Changing a nanobody against a CobQ/CobB/MinD/ParA domain protein

The target is a CobQ/CobB/MinD/ParA nucleotide binding domain-containing protein from a bioreactor metagenome.

Target sequence: MVLIVAEPSVSGISDMERIIRTAEIFHTPLCVCVNKADINLEMTEQIERFCEEKQIPFVGTIPYDPLAVTAINDGITIVEIDCPSGRAVRQIYAETLRLLHAGVRGIKE

Starting nanobody, numbered sequentially along the chain: EVQLVESGGGLVQPGGSLRLSCAASGSISYNYRQAWYRQAPGKGRELVAGIRISGVTKYADSVKGRFTISRDNAKNTLYLQMNSLRPEDTAVYYCAFIPTYRRSRDEFDYWGQGTLVTVSS

Computed backbone of the complex, before any changes:
């Protein structure tokens, strides 16, 4: 399974669409989340609606989090701290695993 | 399996307020749109308010400015704050989790059993 981490920008959407096209050629299962989702909620919603139309799972959003910059400078990962973006990443990871498990049982039948 | 349990309904006077809660049990995912619907006696079920995964909200015209949908993803709970209640808001209120992806057997619409709101003068 490929998790696409898109940004809510024109270039971010273009990059996402290119990755989707490649994954479809290889029949690779996909899901999408949006990073820095709160910097442009309108484009975040556009990505969500695009995924719904294409029947690609939209597994969540990650808020812009100044604490993520601090964690990188301190040499620790964002998932090691209890912050909004760290909680979001953990929840997206859990949903991605759920989709992988459900897809194996449902799709490969 | 996912079960949705609504609470917070009851009898209230016109102009009053109620807060509905919808607790989800089981394995609930981020890929669901969450919504409140209502059904008055003898009428069809209608959308009241919805919230997308992105957080964007939508309201029926009849409730705009009076009702607020919100959620707490950490608690898997959806809320509906209902202010300035009117007799025409009397209905059974249902929460619904509606998947944006419908390609597997785990991607069904989920509905609660409903909670009755009666606005009586």
């Amino acid at each position: 399974m490929v998790l696409i981490v898109a940004e809510p920008s024109v270039s971010g959407i273009s990059d996402m669409e290119r990755i989707i096209r490649t994954a479809e050629i290889f029949h690779t299962p996909l899901c999408v989340c949006v990073n820095k989702a709160d910097i442009n909620l309108e484009m975040t919603e556009q990505i969500e609606r695009f995924c719904e139309e294409k029947q690609i799972p939209f597994v969540g959003t990650i808020p812009y989090d100044p604490l993520a910059v601090t964690a990188i400078n301190d040499g620790i990962t964002i998932v090691e701290i209890d912050c909004p973006s760290g909680r979001a990443v953990r929840q997206i990871y859990a949903e991605t695993l759920r989709l992988l498990h459900a897809g194996v049982r449902g799709i490969k039948e | 399996e996912v079960q949705l349990v609504e609470s917070g309904g009851g009898l209230v006077q016109p102009g009053g307020s109620l807060r509905l809660s919808c607790a989800a049990s089981g394995s609930i995912s981020y890929n669901y749109r969450q919504a409140w619907y209502r059904q008055a006696p003898g009428k069809g079920r209608e959308l009241v308010a919805g919230i997308r995964i992105s957080g964007v909200t939508k309201y029926a015209d009849s409730v705009k400015g009076r009702f607020t949908i919100s959620r707490d993803n950490a608690k898997n709970t959806l809320y509906l704050q209902m202010n300035s209640l009117r007799p025409e808001d009397t209905a059974v209120y249902y929460c619904a989790f509606i998947p944006t992806y419908r390609r597997s057997r785990d991607e069904f619409d989920y509905w609660g059993q409903g909670t009755l709101v009666t606005v009586s003068s």

Every structure and outcome here is computed, with nothing measured in a lab.

1. Problem: The starting nanobody is our baseline. Its Arg33 in CDR1 forms a salt bridge with target Glu52, and its Ser54 in CDR2 hydrogen-bonds to target Glu48 through backbone and side chain. Do Arg33Met and Ser54Gln together reduce predicted binding? Solution: Yes, sharply, and the baseline stays. The mutant has no reliable docked structure. Methionine removes a charge and glutamine adds bulk, so either change could be responsible.

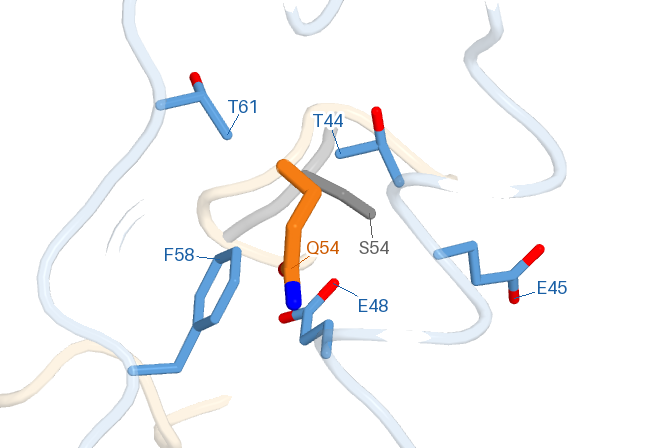
Ser54Gln laid onto the baseline pose near target Thr44, Glu45 and Glu48, with the old side chain gray, the new one orange and target residues blue. In every panel, a dashed line is a polar contact in that particular model; the text counts only contacts that most of the models share.

2. Problem: Binder Tyr30 in CDR1 rests against target Gln91, and binder Val56 in CDR2 against target Glu45. Do Tyr30Ala and Val56Tyr hurt predicted binding? Solution: No, they help, and both enter the baseline. Ala30 only grazes target Phe58 and Glu95, while Tyr56 spreads over the target's helical Leu41, Glu42 and Glu45. Binder Ser29 loses its hydrogen bond to target Glu95, and binder Arg52 no longer sits close to the like charge of target Arg49. The ring's wider coverage may help, but the two changes share the credit.

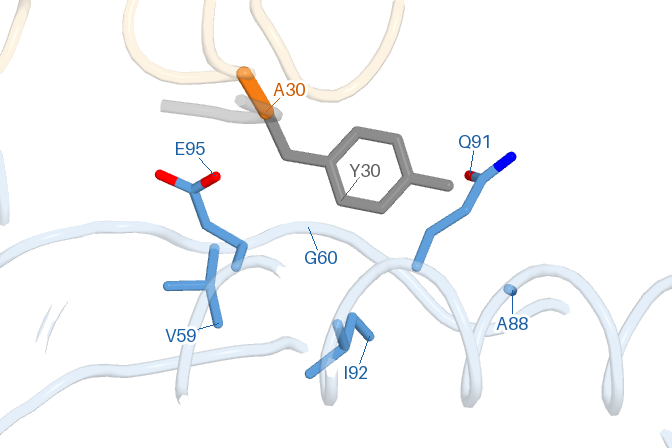
Tyr30Ala with target Gln91, Ile92 and Glu95.

3. Problem: Binder Ser104 in CDR3 has no lasting contact with the target. True or false: Ser104Ile strengthens predicted binding. Solution: True, it improves, and this mutant becomes the baseline. Ile104 lies against target Leu99, and binder Glu107 gains a salt bridge to target Arg98. The larger, greasy side chain probably covers a hydrophobic spot on that helix that serine leaves unused.

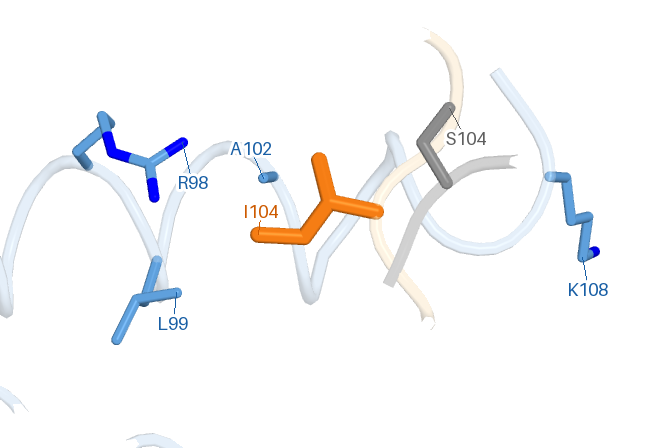
Ser104Ile with target Arg98, Leu99 and Ala102.

4. Problem: Binder Thr100 in CDR3 leans on target Glu52 and makes a backbone hydrogen bond to target Gln55. Characterise the effect of Thr100Asp on predicted binding. Solution: Strongly unfavourable, so threonine stays. No dependable complex emerges. Aspartate would put a negative charge beside target Glu48 and Glu52, making repulsion the likely cause.

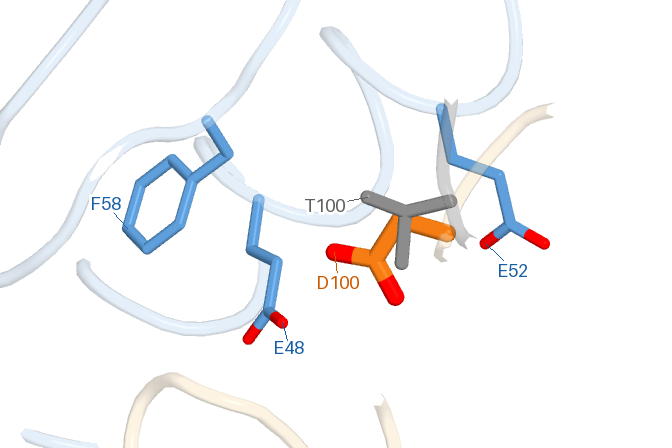
Thr100Asp with target Glu48, Glu52 and Phe58.

5. Problem: Binder Arg52 in CDR2 lies along target Glu45, Glu48 and Arg49, with salt bridges to target Glu45, Glu48 and Glu52. Binder Arg102 in CDR3 hydrogen-bonds through its backbone to target Gln55. State how Arg52Asp with Arg102Leu alters the modelled interaction. Solution: It is greatly diminished, and neither change is kept. The mutant cannot be placed on the target with confidence. Reversing a charge among glutamates is the obvious suspect, though Arg102Leu may contribute.

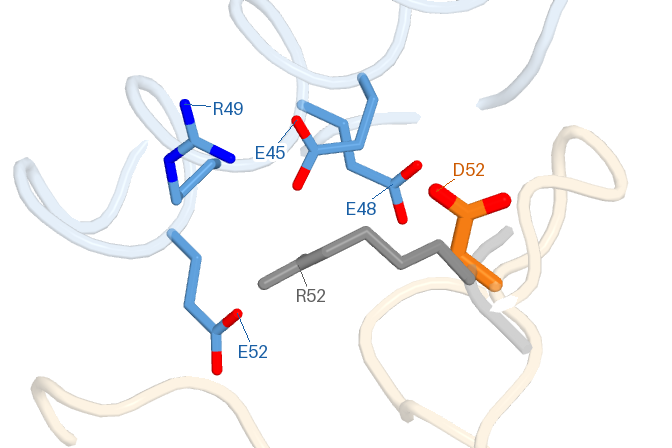
Arg52Asp laid onto the baseline pose near target Glu45, Glu48, Arg49 and Glu52.

6. Problem: Binder Arg103 in CDR3 just brushes target Gln55 and Ile107. Does Arg103Lys reduce predicted binding? Solution: No, it holds about level, and the baseline is unchanged. Lys103 skims target Gln55 and Lys108, and binder Tyr56 picks up contact with target Leu41. One long, positive side chain seems to serve as well as another at this lightly engaged position.

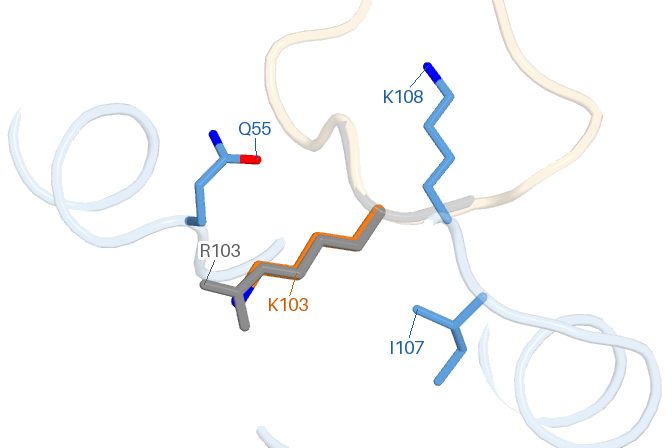
Arg103Lys with target Gln55, Ile107 and Lys108.

7. Problem: Binder Arg33 both rests on target Glu52 and forms a salt bridge with it. Does Arg33Gly hurt predicted binding? Solution: Yes, badly, so arginine stays. Gly33 makes no stable contact, and binder Arg52 loses its packing against target Glu45 and its salt bridge to target Glu48. New contacts from binder Ser29 to target Glu95 and binder Ser54 to target Glu48 do not compensate. Arg33 appears to be an anchor, though glycine's flexibility may add to the cost.

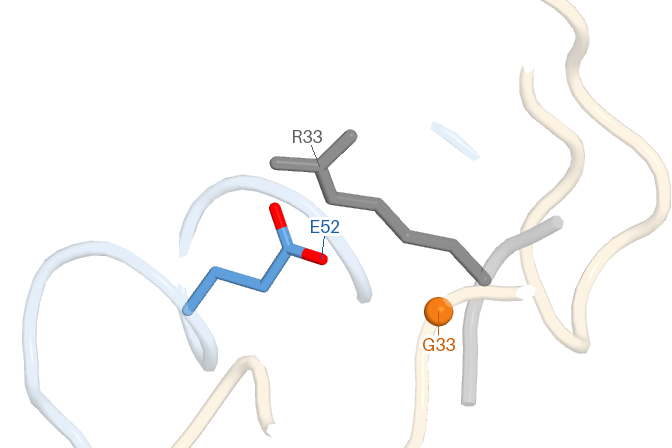
Arg33Gly with target Glu52.

8. Problem: In the current baseline, binder Tyr56 covers target Glu42 and Glu45. True or false: Tyr56Ile strengthens predicted binding. Solution: False; it gets weaker, and tyrosine remains. Ile56 touches target Leu41 and Glu45 but misses Glu42. A compact, branched side chain probably covers this stretch of helix less well than a broad ring.

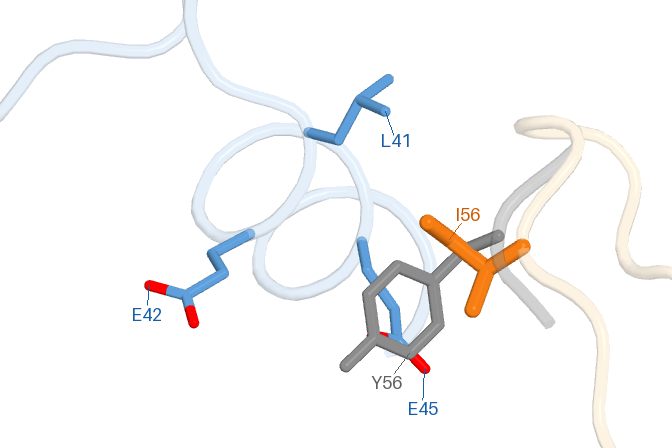
Tyr56Ile with target Leu41, Glu42 and Glu45.

9. Problem: Binder Ser29 in CDR1 now sits against target Arg98, while binder Thr100 contacts target Glu52 and Gln55. Characterise the effect of Ser29Thr with Thr100Leu on predicted binding. Solution: Neutral, and neither is carried forward. Thr29 still meets target Arg98. Leu100 keeps threonine's contacts, including the backbone hydrogen bond, and adds target Glu48, while binder Ser54 gains target Thr44. Unless the changes offset each other, position 100 accepts extra uncharged bulk, which fits charge being the trouble with aspartate.

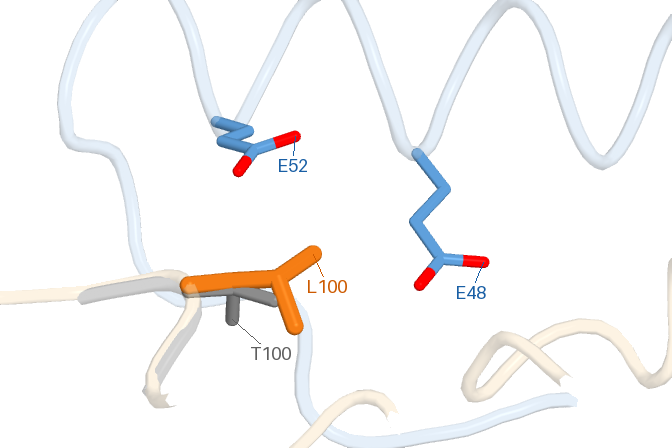
Thr100Leu with target Glu48 and Glu52.

10. Problem: Binder Arg103 lightly touches target Gln55 and Ile107, and binder Ile104 rests on target Leu99. State how Arg103Leu with Ile104Leu alters the modelled interaction. Solution: It is diminished, and the baseline stands. Leu103 and binder Tyr101 now meet target Leu99, while Leu104 lies on target Ala102. Binder Arg102 loses its backbone hydrogen bond to target Gln55, and binder Ile53 its packing against target Glu48. CDR3 seems to rearrange at a net cost, which cannot be assigned to either change alone.

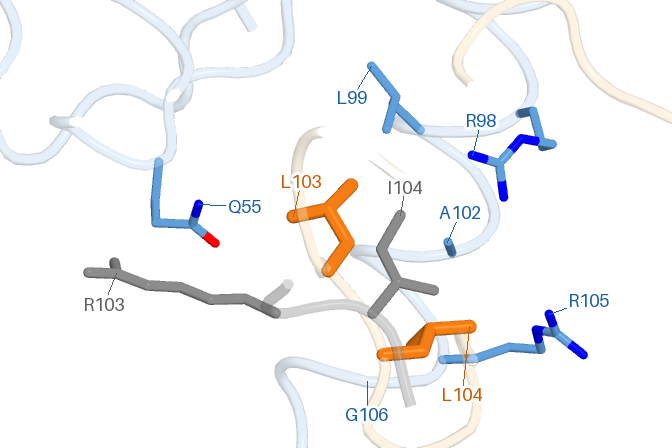
Arg103Leu and Ile104Leu with target Gln55, Leu99 and Ala102.

11. Problem: Binder Arg52 packs along the target's acidic helix and pairs with its Glu45, Glu48 and Glu52. Does Arg52Tyr reduce predicted binding? Solution: Yes, it does, and arginine is retained. Tyr52 preserves the packing against target Glu45, Glu48 and Arg49 but cannot form salt bridges. The positive charge therefore seems to matter beyond simply filling the space.

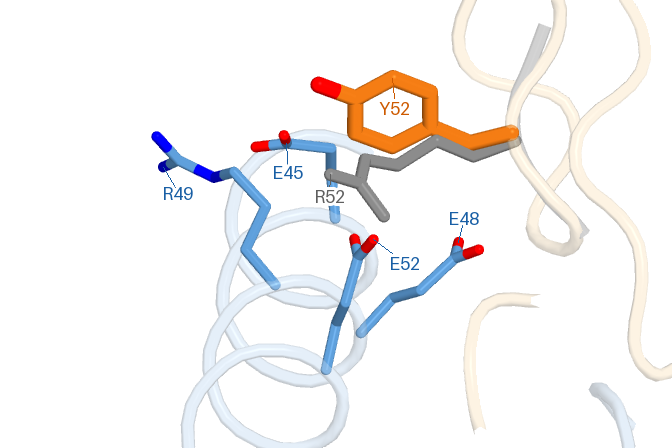
Arg52Tyr with target Glu45, Glu48, Arg49 and Glu52.

12. Problem: Binder Ser54 holds target Glu48 with backbone and side-chain hydrogen bonds. Does Ser54Asn hurt predicted binding? Solution: Yes, severely, and serine stays. The modelling finds no convincing complex. Asparagine can also donate hydrogen bonds, but its larger amide probably cannot reproduce the close fit of serine's hydroxyl.

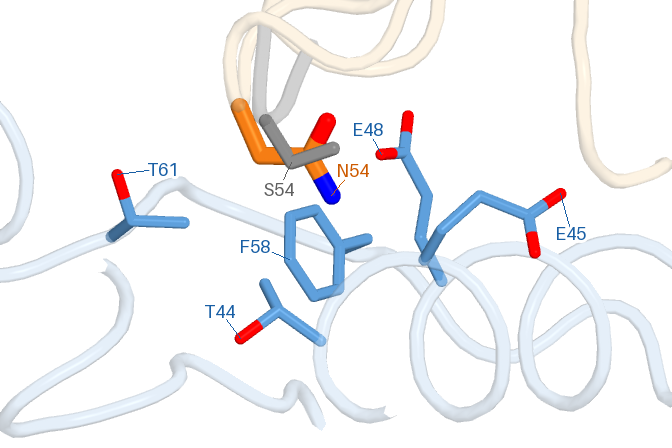
Ser54Asn laid onto the baseline pose near target Thr44, Glu48 and Phe58.

13. Problem: Take binder Ser54 again, with its hydrogen bonds to target Glu48. True or false: Ser54His strengthens predicted binding. Solution: False; it gets far weaker, and the change is dropped. Again the docking is too uncertain to read contacts from. As with asparagine, being polar is apparently not enough, and the ring may crowd the site.

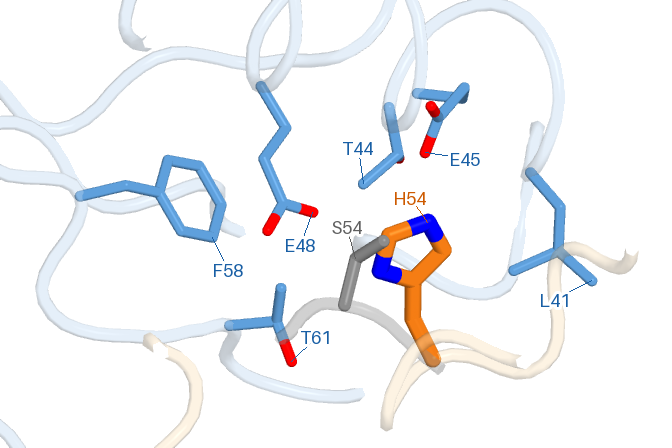
Ser54His with target Thr44, Glu45, Glu48 and Thr61.

14. Problem: Binder Arg103 makes only glancing contact with target Gln55 and Ile107. Characterise the effect of Arg103Ile on predicted binding. Solution: Unfavourable, so the baseline holds. Ile103 settles against target Ile107. Binder Tyr101 gives up its packing on target Gln55, gaining hydrogen bonds to target Glu95 and Arg98 and contact with target Leu99. Both mutants with a hydrophobic residue at 103 disturb contacts with target Gln55, so a long, charged side chain may better preserve the loop's placement.

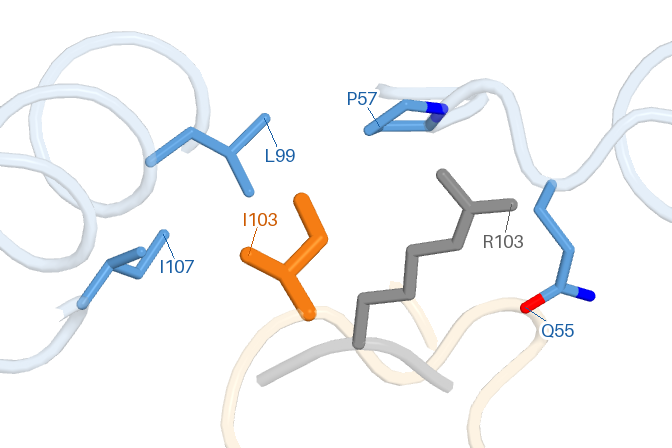
Arg103Ile with target Gln55, Pro57, Leu99 and Ile107.

15. Problem: Binder Tyr56 lies across target Glu42 and Glu45. State how Tyr56Asn alters the modelled interaction. Solution: It is diminished, and tyrosine is kept. Asn56 touches and hydrogen-bonds to target Glu45, but contact with target Glu42 disappears, as does binder Ile53's packing on target Glu48. Taken with the isoleucine mutant, this suggests that coverage counts for more here than an added hydrogen bond.

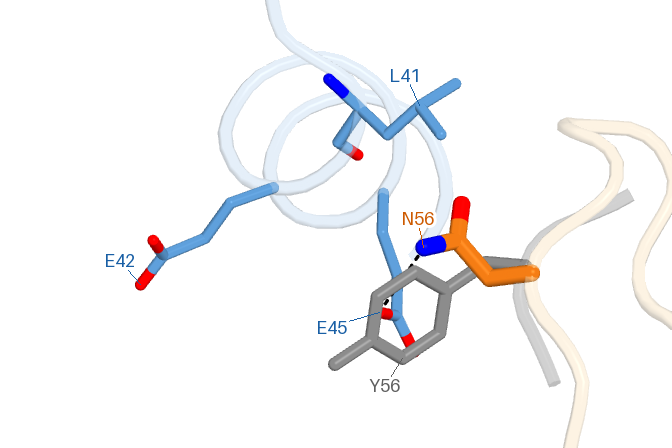
Tyr56Asn with target Leu41, Glu42 and Glu45.

16. Problem: Binder Ile53 in CDR2 nestles against target Glu48 and Phe58. Its backbone hydrogen-bonds to that glutamate, as do the backbone and hydroxyl of binder Ser54. Do Ile53Phe and Ser54Ala reduce predicted binding? Solution: Yes, greatly, and both are discarded. No trustworthy binding arrangement is found. Alanine lacks the hydroxyl and phenylalanine may be too bulky, but this mutant cannot separate those explanations.

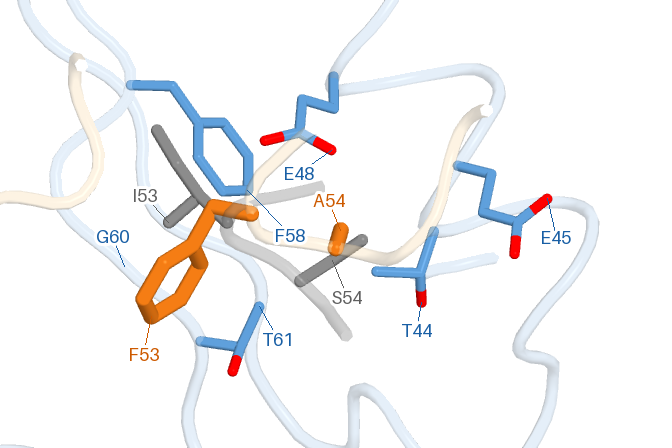
Ile53Phe and Ser54Ala with target Glu48, Phe58 and Thr61.

17. Problem: Binder Pro99 in CDR3 scarcely reaches target Glu52. Does Pro99Tyr hurt predicted binding? Solution: Yes, it hurts, and the baseline is unchanged. Tyr99 hydrogen-bonds to target Glu95 and Arg98, and binder Asn31 gains contact with target Val59 and Glu95. Binder Ser29 trades its packing on target Arg98 for a hydrogen bond to target Glu95, while binder Arg52 loses its salt bridge to target Glu48. The large ring may shift the binder into a poorer fit despite the new bonds.

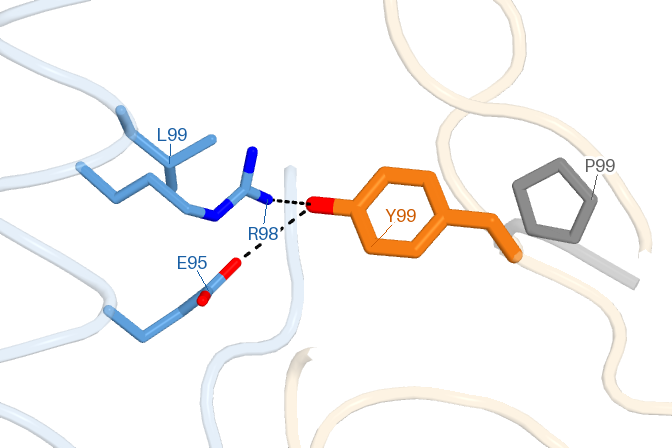
Pro99Tyr with target Glu95, Arg98 and Leu99.

18. Problem: Return to binder Pro99 and its faint contact with target Glu52. True or false: Pro99Leu strengthens predicted binding. Solution: True, it improves, and Leu99 joins the baseline. The leucine itself still hardly touches target Glu52. Binder Ala30 gains contact with target Glu95, and binder Arg105 with target Gly106. Binder Ile53's packing on target Glu48 is lost, as is binder Arg52's salt bridge to it, so losing that bridge cannot alone explain the tyrosine result. The contacts do not clearly account for the gain; leucine may let CDR3 settle differently.

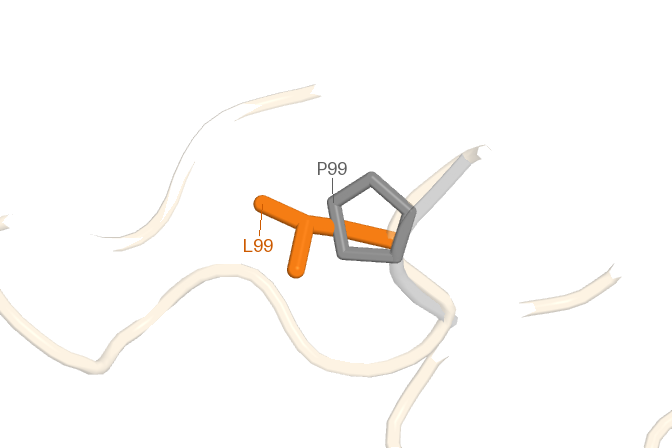
Pro99Leu, with no target residue close enough to be drawn.

19. Problem: Binder Ser29 now both touches and hydrogen-bonds to target Arg98. Characterise the effect of Ser29Leu on predicted binding. Solution: Unfavourable, so serine stays. Leu29 keeps no consistent contact with the target. A small hydroxyl-bearing residue seems to suit this charged neighbour, in keeping with the earlier tolerance of threonine.

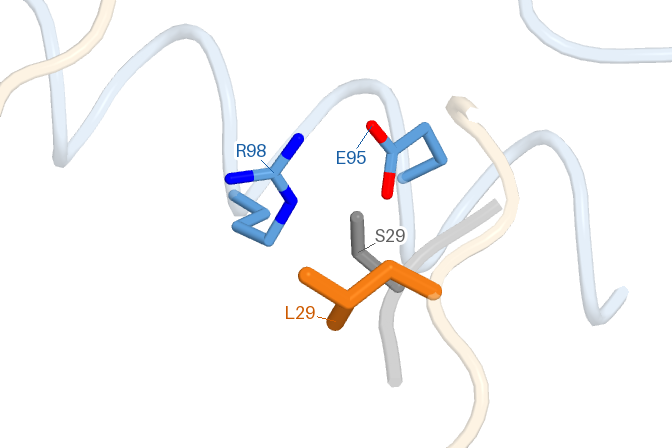
Ser29Leu with target Glu95 and Arg98.

The best design is mutant 18, carrying Tyr30Ala, Val56Tyr, Pro99Leu and Ser104Ile. Its complex is modelled with confidence, and its predicted binding is far better than the starting nanobody's.

Final sequence: EVQLVESGGGLVQPGGSLRLSCAASGSISANYRQAWYRQAPGKGRELVAGIRISGYTKYADSVKGRFTISRDNAKNTLYLQMNSLRPEDTAVYYCAFILTYRRIRDEFDYWGQGTLVTVSS

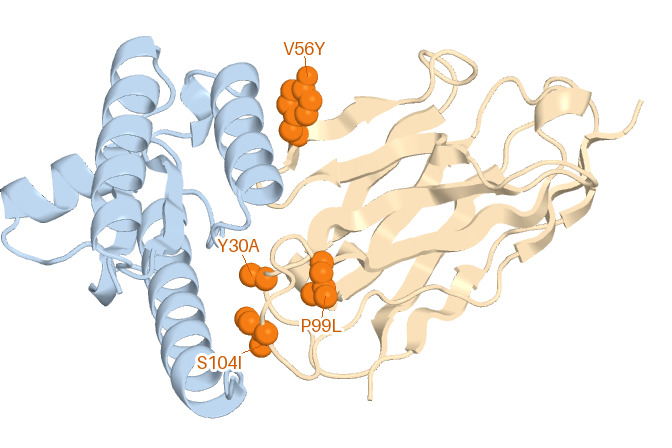
The whole final complex, with the target pale blue, the binder pale orange and side chains that differ from the start as orange spheres.

What does this target want from a binder? Above all, the predictions favor positive charge facing its acidic helix, with binder Arg33 paired to target Glu52 and binder Arg52 to target Glu45 and Glu52. They favor serine at binder position 54, which hydrogen-bonds to target Glu48 alongside the backbone of binder Ile53, and a broad tyrosine at binder position 56 over target Leu41, Glu42 and Glu45.

In CDR3, the binder's Thr100 and Arg102 hold target Gln55 through their backbones, and its Tyr101 lies along target Gln55, Ile56 and Pro57. The predictions favor leucine at binder position 99, arginine or lysine at 103, and isoleucine at 104, which finally rests on target Ala102. Target Arg98 is met by binder Glu107 and a small hydroxyl at binder position 29. Binder Ala30 touches target Glu95, though its own contribution is never isolated.

The predictions disfavor acidic residues near the target's glutamates, removing binder Arg33 or Arg52, and enlarging binder Ser54. They also count against shrinking binder Tyr56, hydrophobic replacements at binder positions 29 and 103, and tyrosine at binder position 99, even where a change brings new contacts.